Point mutations in a nanobody designed against protein phosphatase 5

The target is the protein phosphatase 5 catalytic subunit, represented by this segment: AKDYENAIKFYSQAIELNPSNAIYYGNRSLAYLRTECYGYALADATRAIELDKKYIKGYYRRAASNMALGKFRAALRDYETILSGSVGQGEGPGP

The starting nanobody, numbered sequentially along its chain, is: QVQLQESGGGLVQAGGSLRLSCAASGRTFSIEVVGWFRQAPGKEREFVAAILISSGSTNYADSVKGRFTISRDNAKNTVYLQMNSLKPEDTAVYYCAAVTDLYSPSPHTYWGQGTQVTVSS

All structures and effects on binding described here are computed predictions, not measurements.

The first mutant changes Tyr103 to Val in the nanobody's CDR3 loop, which would seem to leave predicted affinity where it was. Tyrosine packs against target Leu33 and Ala64, whereas valine gives up both contacts and forms a backbone hydrogen bond to target Arg34. Binder Pro105 also loses its bond to target Arg61. The starting design remains the current lead.

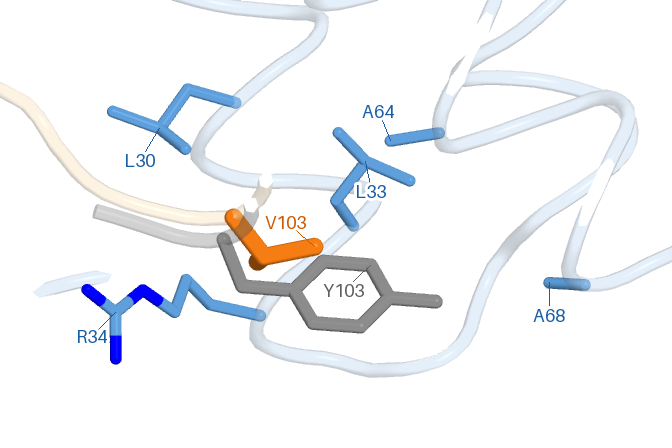
Tyr103 to Val, with the old side chain in gray, the new one in orange, and target residues including Leu33, Arg34 and Ala64 in blue. In every panel, a dashed line is a polar contact in that particular model; some don't hold up in repeat predictions, and the text doesn't count them.

For Tyr103 to Leu, the prediction is an improvement, and this mutant becomes the current lead. Leucine loses target Ala64 but stays against Leu33 and adds the backbone bond to Arg34. A nonaromatic side chain longer than valine may suit this helical surface, although the contacts do not establish the cause.

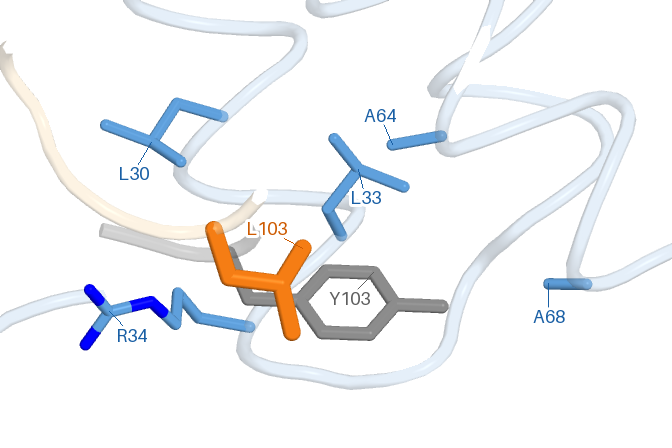
Tyr103 to Leu, near target Leu33, Arg34 and Ala64.

Introduced into the current lead, Pro107 to Tyr produces a loss in predicted binding. This CDR3 proline rests on target Tyr60. Tyrosine keeps that contact, reaches target Ile56, Lys57, Gly92 and Pro93, and forms a backbone bond with Gly92, while binder His108 gains a hydrogen bond to target Glu91. The added contacts do not explain the loss; proline's restraint of the loop may matter more.

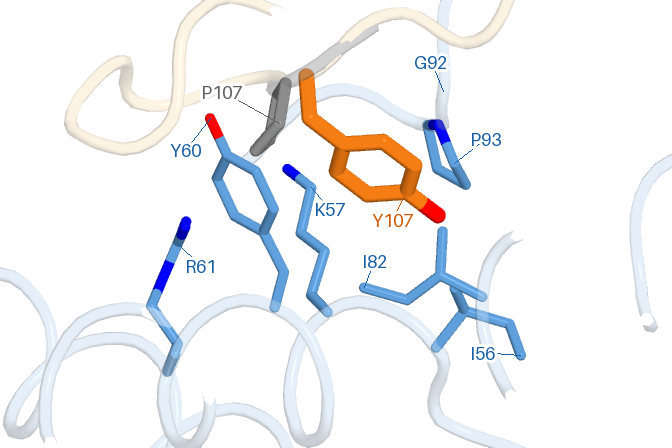
Pro107 to Tyr, with target Ile56, Lys57, Tyr60, Gly92 and Pro93.

Changing Ser55 to Gly in CDR2 appears to leave modelled affinity lower. Serine lies against target Phe72, whereas glycine makes no lasting contact with the target. Losing that small packing surface, or making the loop more flexible, could account for the decline.

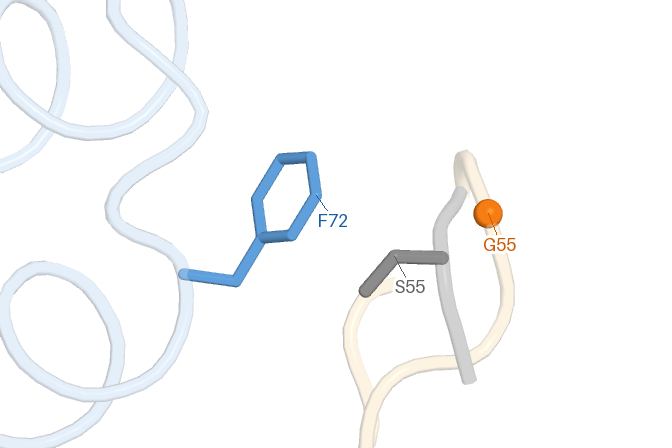
Ser55 to Gly, beside target Phe72.

The computed result for His108 to Tyr in CDR3 is a setback. Histidine only grazes target Tyr60, Gly90, Glu91 and Gly92, and tyrosine is similarly peripheral, brushing Glu91, Gly92 and Gly94. Such faint contacts offer no clear explanation.

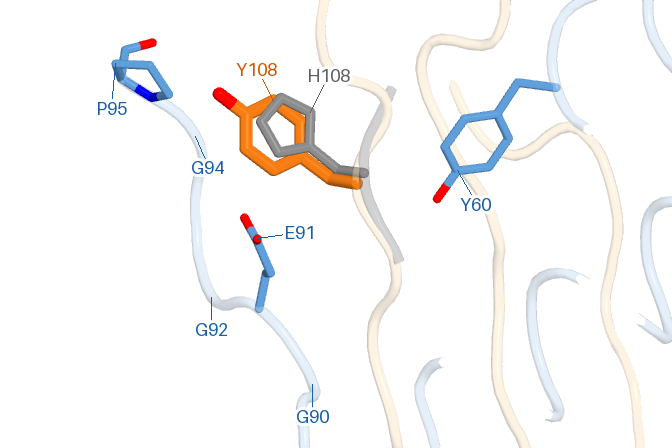
His108 to Tyr, with target Tyr60, Glu91, Gly92 and Gly94.

Placed in the current lead, Leu52 to Tyr produces a large loss in predicted binding. This CDR2 leucine sits against a hydrophobic patch formed by target Met67, Phe72, Leu76 and Tyr79, of which tyrosine retains only Met67. Binder Ser55 also leaves target Phe72, although binder Leu102 gains a backbone bond to target Arg61. The larger, rigid ring probably fits poorly and displaces the loop.

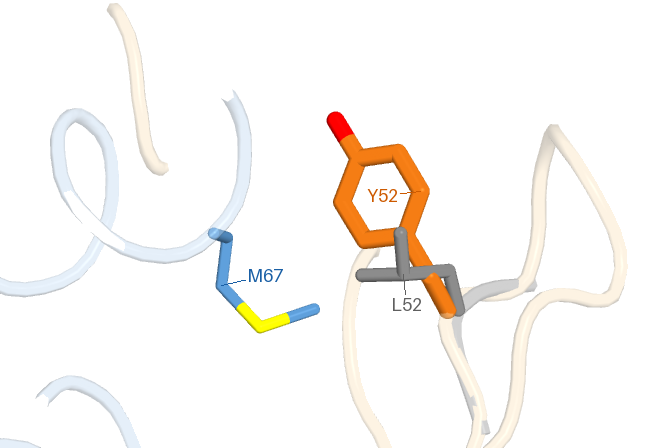
Leu52 to Tyr near target Met67, with the old binder laid onto the new pose.

It would seem that Leu102 to Ile leaves predicted affinity higher, and the mutation joins Leu103 in the current lead. Both CDR3 side chains contact target Tyr60, Ala64 and Tyr79, so a change of partners cannot explain the gain. Isoleucine branches closer to the backbone and may fit the same space more snugly.

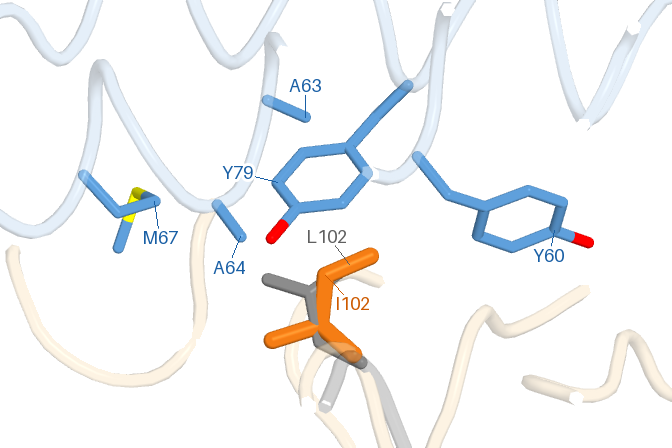
Leu102 to Ile, with target Tyr60, Ala64, Met67 and Tyr79.

For Ala50 to Leu in CDR2, the modelled outcome is an improvement, and it is carried into the current lead. Alanine scarcely reaches target Leu76, while leucine packs against Leu76, Tyr79 and Glu80. Binder Asn59 loses its hydrogen bond to target Glu80, suggesting that filling this space with an aliphatic side chain outweighs that polar contact.

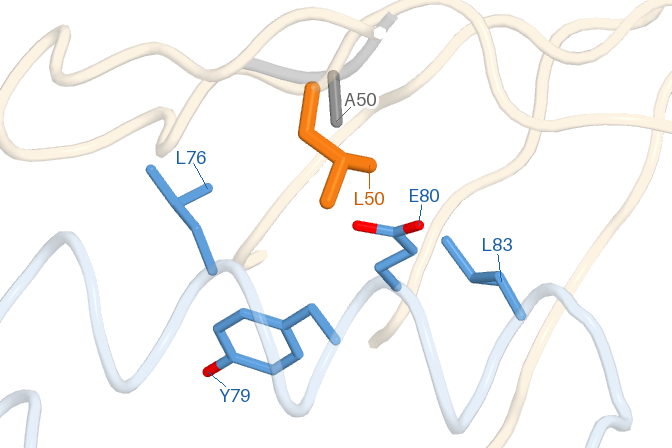
Ala50 to Leu, among target Leu76, Tyr79 and Glu80.

In the current lead, Leu50 to Tyr produces a large drop in computed binding. Tyrosine contacts target Leu76 and Glu80 and hydrogen bonds to the Leu76 backbone, but loses Tyr79. Binder Ala97 and Thr109 both come away from target Leu83, with Thr109 bonding to target Tyr60 instead. The ring is probably too bulky and disturbs packing beyond its own site.

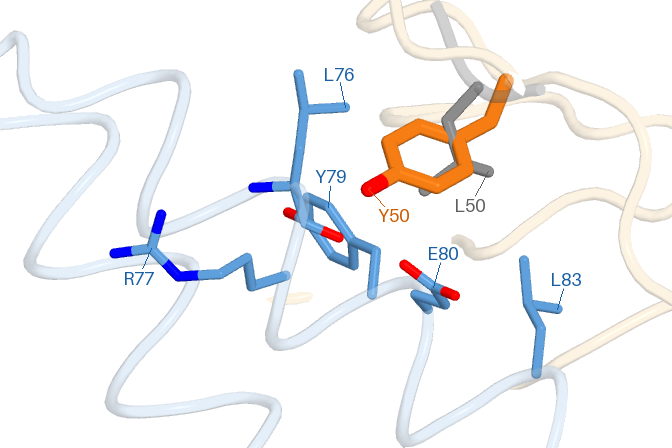
Leu50 to Tyr, with target Leu76, Tyr79, Glu80 and Leu83.

Mutating Ser104 to Trp seems to leave expected affinity about the same, so the current lead stands. Either residue bonds to target Arg61 through the CDR3 backbone, which may be why such a different side chain is tolerated. Elsewhere, binder Phe37 loses contact with target Ser84.

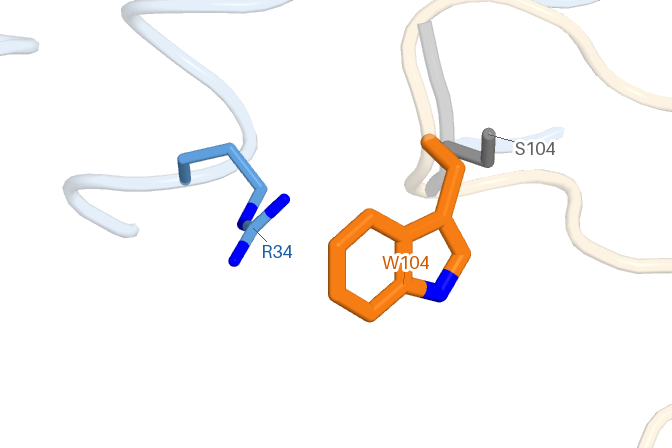
Ser104 to Trp, shown with target Arg34.

The prediction for Val99 to Ile in CDR3 is a neutral change, and valine is kept. Isoleucine preserves the contacts with target Tyr60, Tyr79 and Leu83 and adds Ile82, while binder Ile102 picks up target Met67. Valine may already supply the useful packing here.

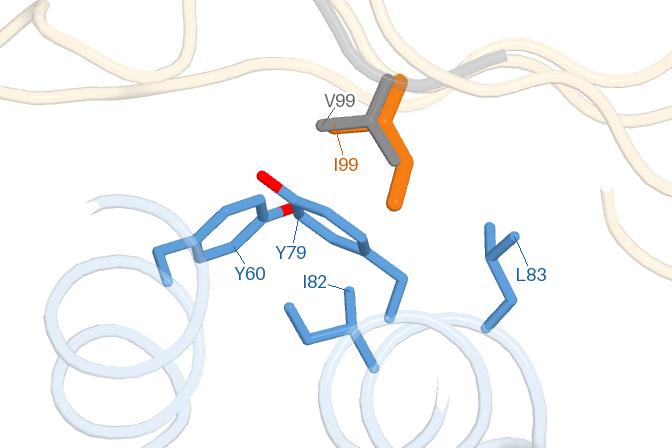
Val99 to Ile, among target Tyr60, Tyr79, Ile82 and Leu83.

Introduced into the current lead, Thr109 to Val produces no net change in predicted binding and is not retained. Both similarly shaped CDR3 residues lie against target Leu83, and valine also meets Ser86. The threonine hydroxyl therefore appears dispensable.

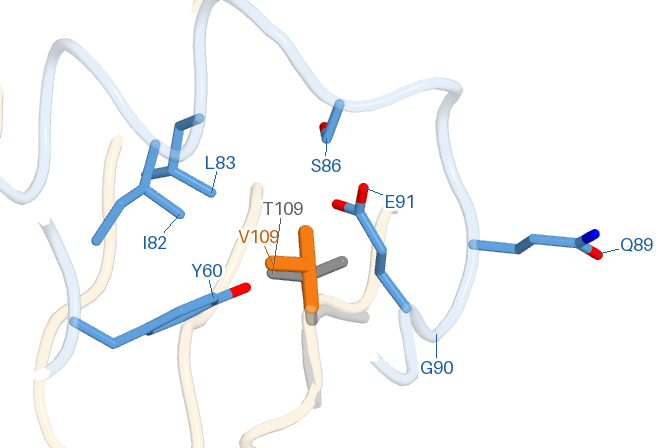
Thr109 to Val, near target Leu83 and Ser86.

Reverting Ile102 to Leu would seem to leave modelled affinity lower. Leucine holds target Ala64 and Tyr79 but now loses Tyr60, while binder framework residues Arg45 and Trp111 gain contacts with target Val87. Isoleucine is thus preferred in two backgrounds, plausibly for its shape, and it stays in the current lead.

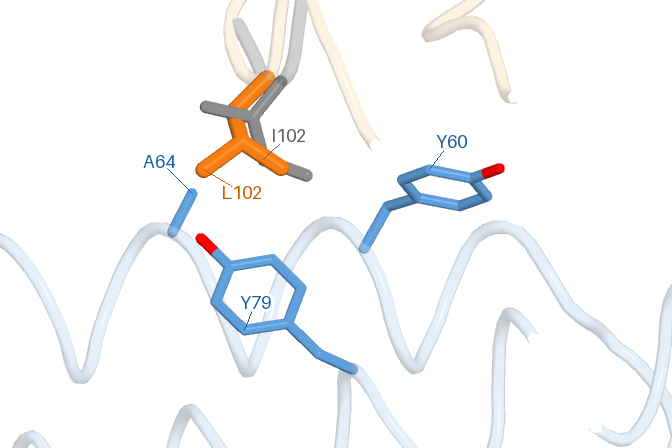
Ile102 to Leu, with target Tyr60, Ala64 and Tyr79.

For Ser57 to Thr in CDR2, the computed outcome is neutral, and serine stays. Serine only skims target Phe72 and Leu76, whereas threonine packs against both and against Arg73. The contacts do not show why this closer approach brings no gain.

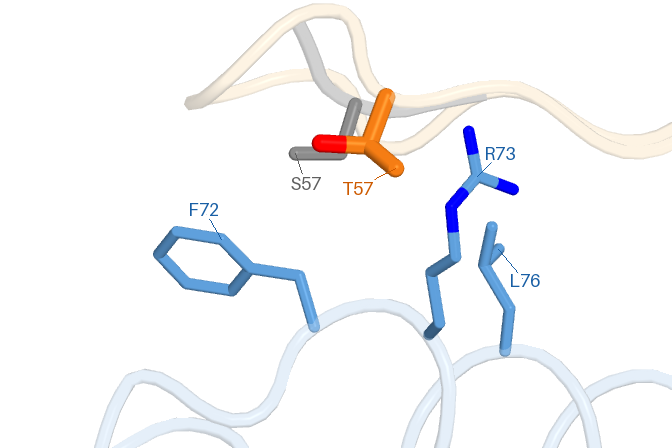
Ser57 to Thr, beside target Phe72, Arg73 and Leu76.

Made in the current lead, Pro105 to Ala yields no net change in expected binding and is not adopted. Alanine loses the proline ring's contact with target Leu30 but keeps the backbone bonds to Lys57 and Arg61. This part of CDR3 may contribute mainly through its backbone.

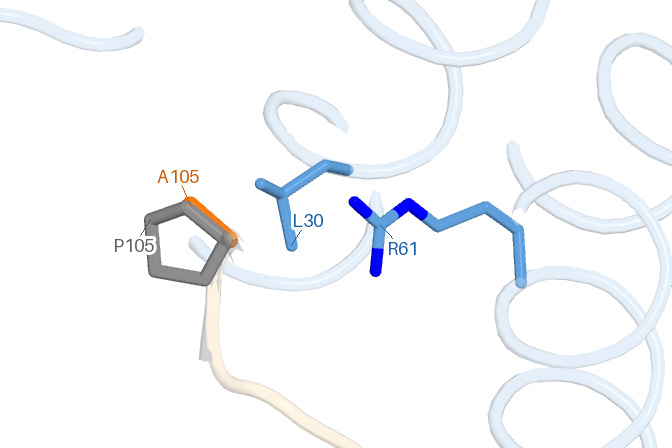
Pro105 to Ala, with target Leu30 and Arg61.

It appears that Leu103 to Gln leaves predicted affinity where it was, so leucine is retained. In the current lead, Leu103 contacts target Leu33 but no longer shows the backbone bond to Arg34. Glutamine trades the former for the latter. Binder Arg45 also gains a bond to the backbone of target Ser86, and binder Pro105 loses its bond to target Lys57. Packing against target Leu33 thus seems replaceable.

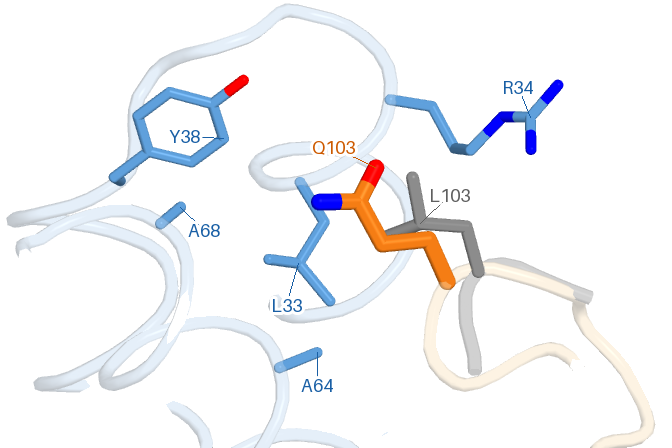
Leu103 to Gln, near target Leu33, Arg34 and Tyr38.

The modelled result for Ser57 to Asn is a neutral change, and the current lead is unaltered. Asparagine settles against target Phe72, where serine has only glancing contact with Phe72 and Leu76. As with threonine, extra contact from this position seems to count for little.

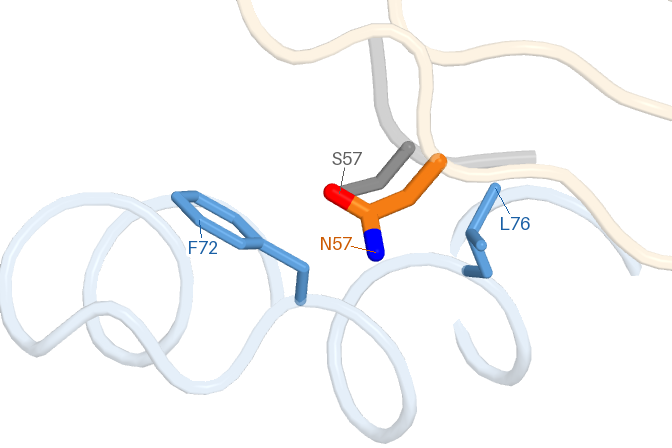
Ser57 to Asn, beside target Phe72 and Leu76.

The best design overall combines Tyr103 to Leu, Leu102 to Ile and Ala50 to Leu. It is predicted to bind far better than the starting nanobody, and its interface is modelled with confidence.

Its sequence is: QVQLQESGGGLVQAGGSLRLSCAASGRTFSIEVVGWFRQAPGKEREFVALILISSGSTNYADSVKGRFTISRDNAKNTVYLQMNSLKPEDTAVYYCAAVTDILSPSPHTYWGQGTQVTVSS

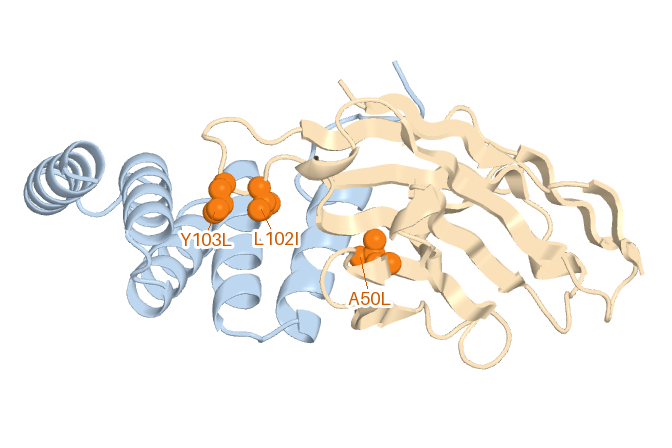
The whole final complex, with the target in pale blue, the binder in pale orange and the side chains that differ from the start as orange spheres.

The predictions favor a binder that covers the target's helical face, especially Tyr60, Phe72, Leu76, Tyr79 and Leu83, with medium-sized aliphatic side chains. On the nanobody, this means leucine at 50 and 52, isoleucine at 102, and valine or isoleucine at 99, all converging on target Tyr79. At binder position 103, leucine is favored over tyrosine and valine, and glutamine does about as well. Binder Val33, Phe37, Phe47, Asn59, Ala97 and Trp111 complete the packing, although their preferences are untested.

The models also favor keeping binder Ser55, Pro107 and His108. Positions 104 and 105 bond to the target through their backbones and, like 57 and 109, tolerate the replacements tried. The changes to avoid are glycine at 55 and tyrosine at 107, at 108 and above all at 50 or 52. On this surface, predicted binding seems to depend more on side-chain fit than on added bulk or extra contacts.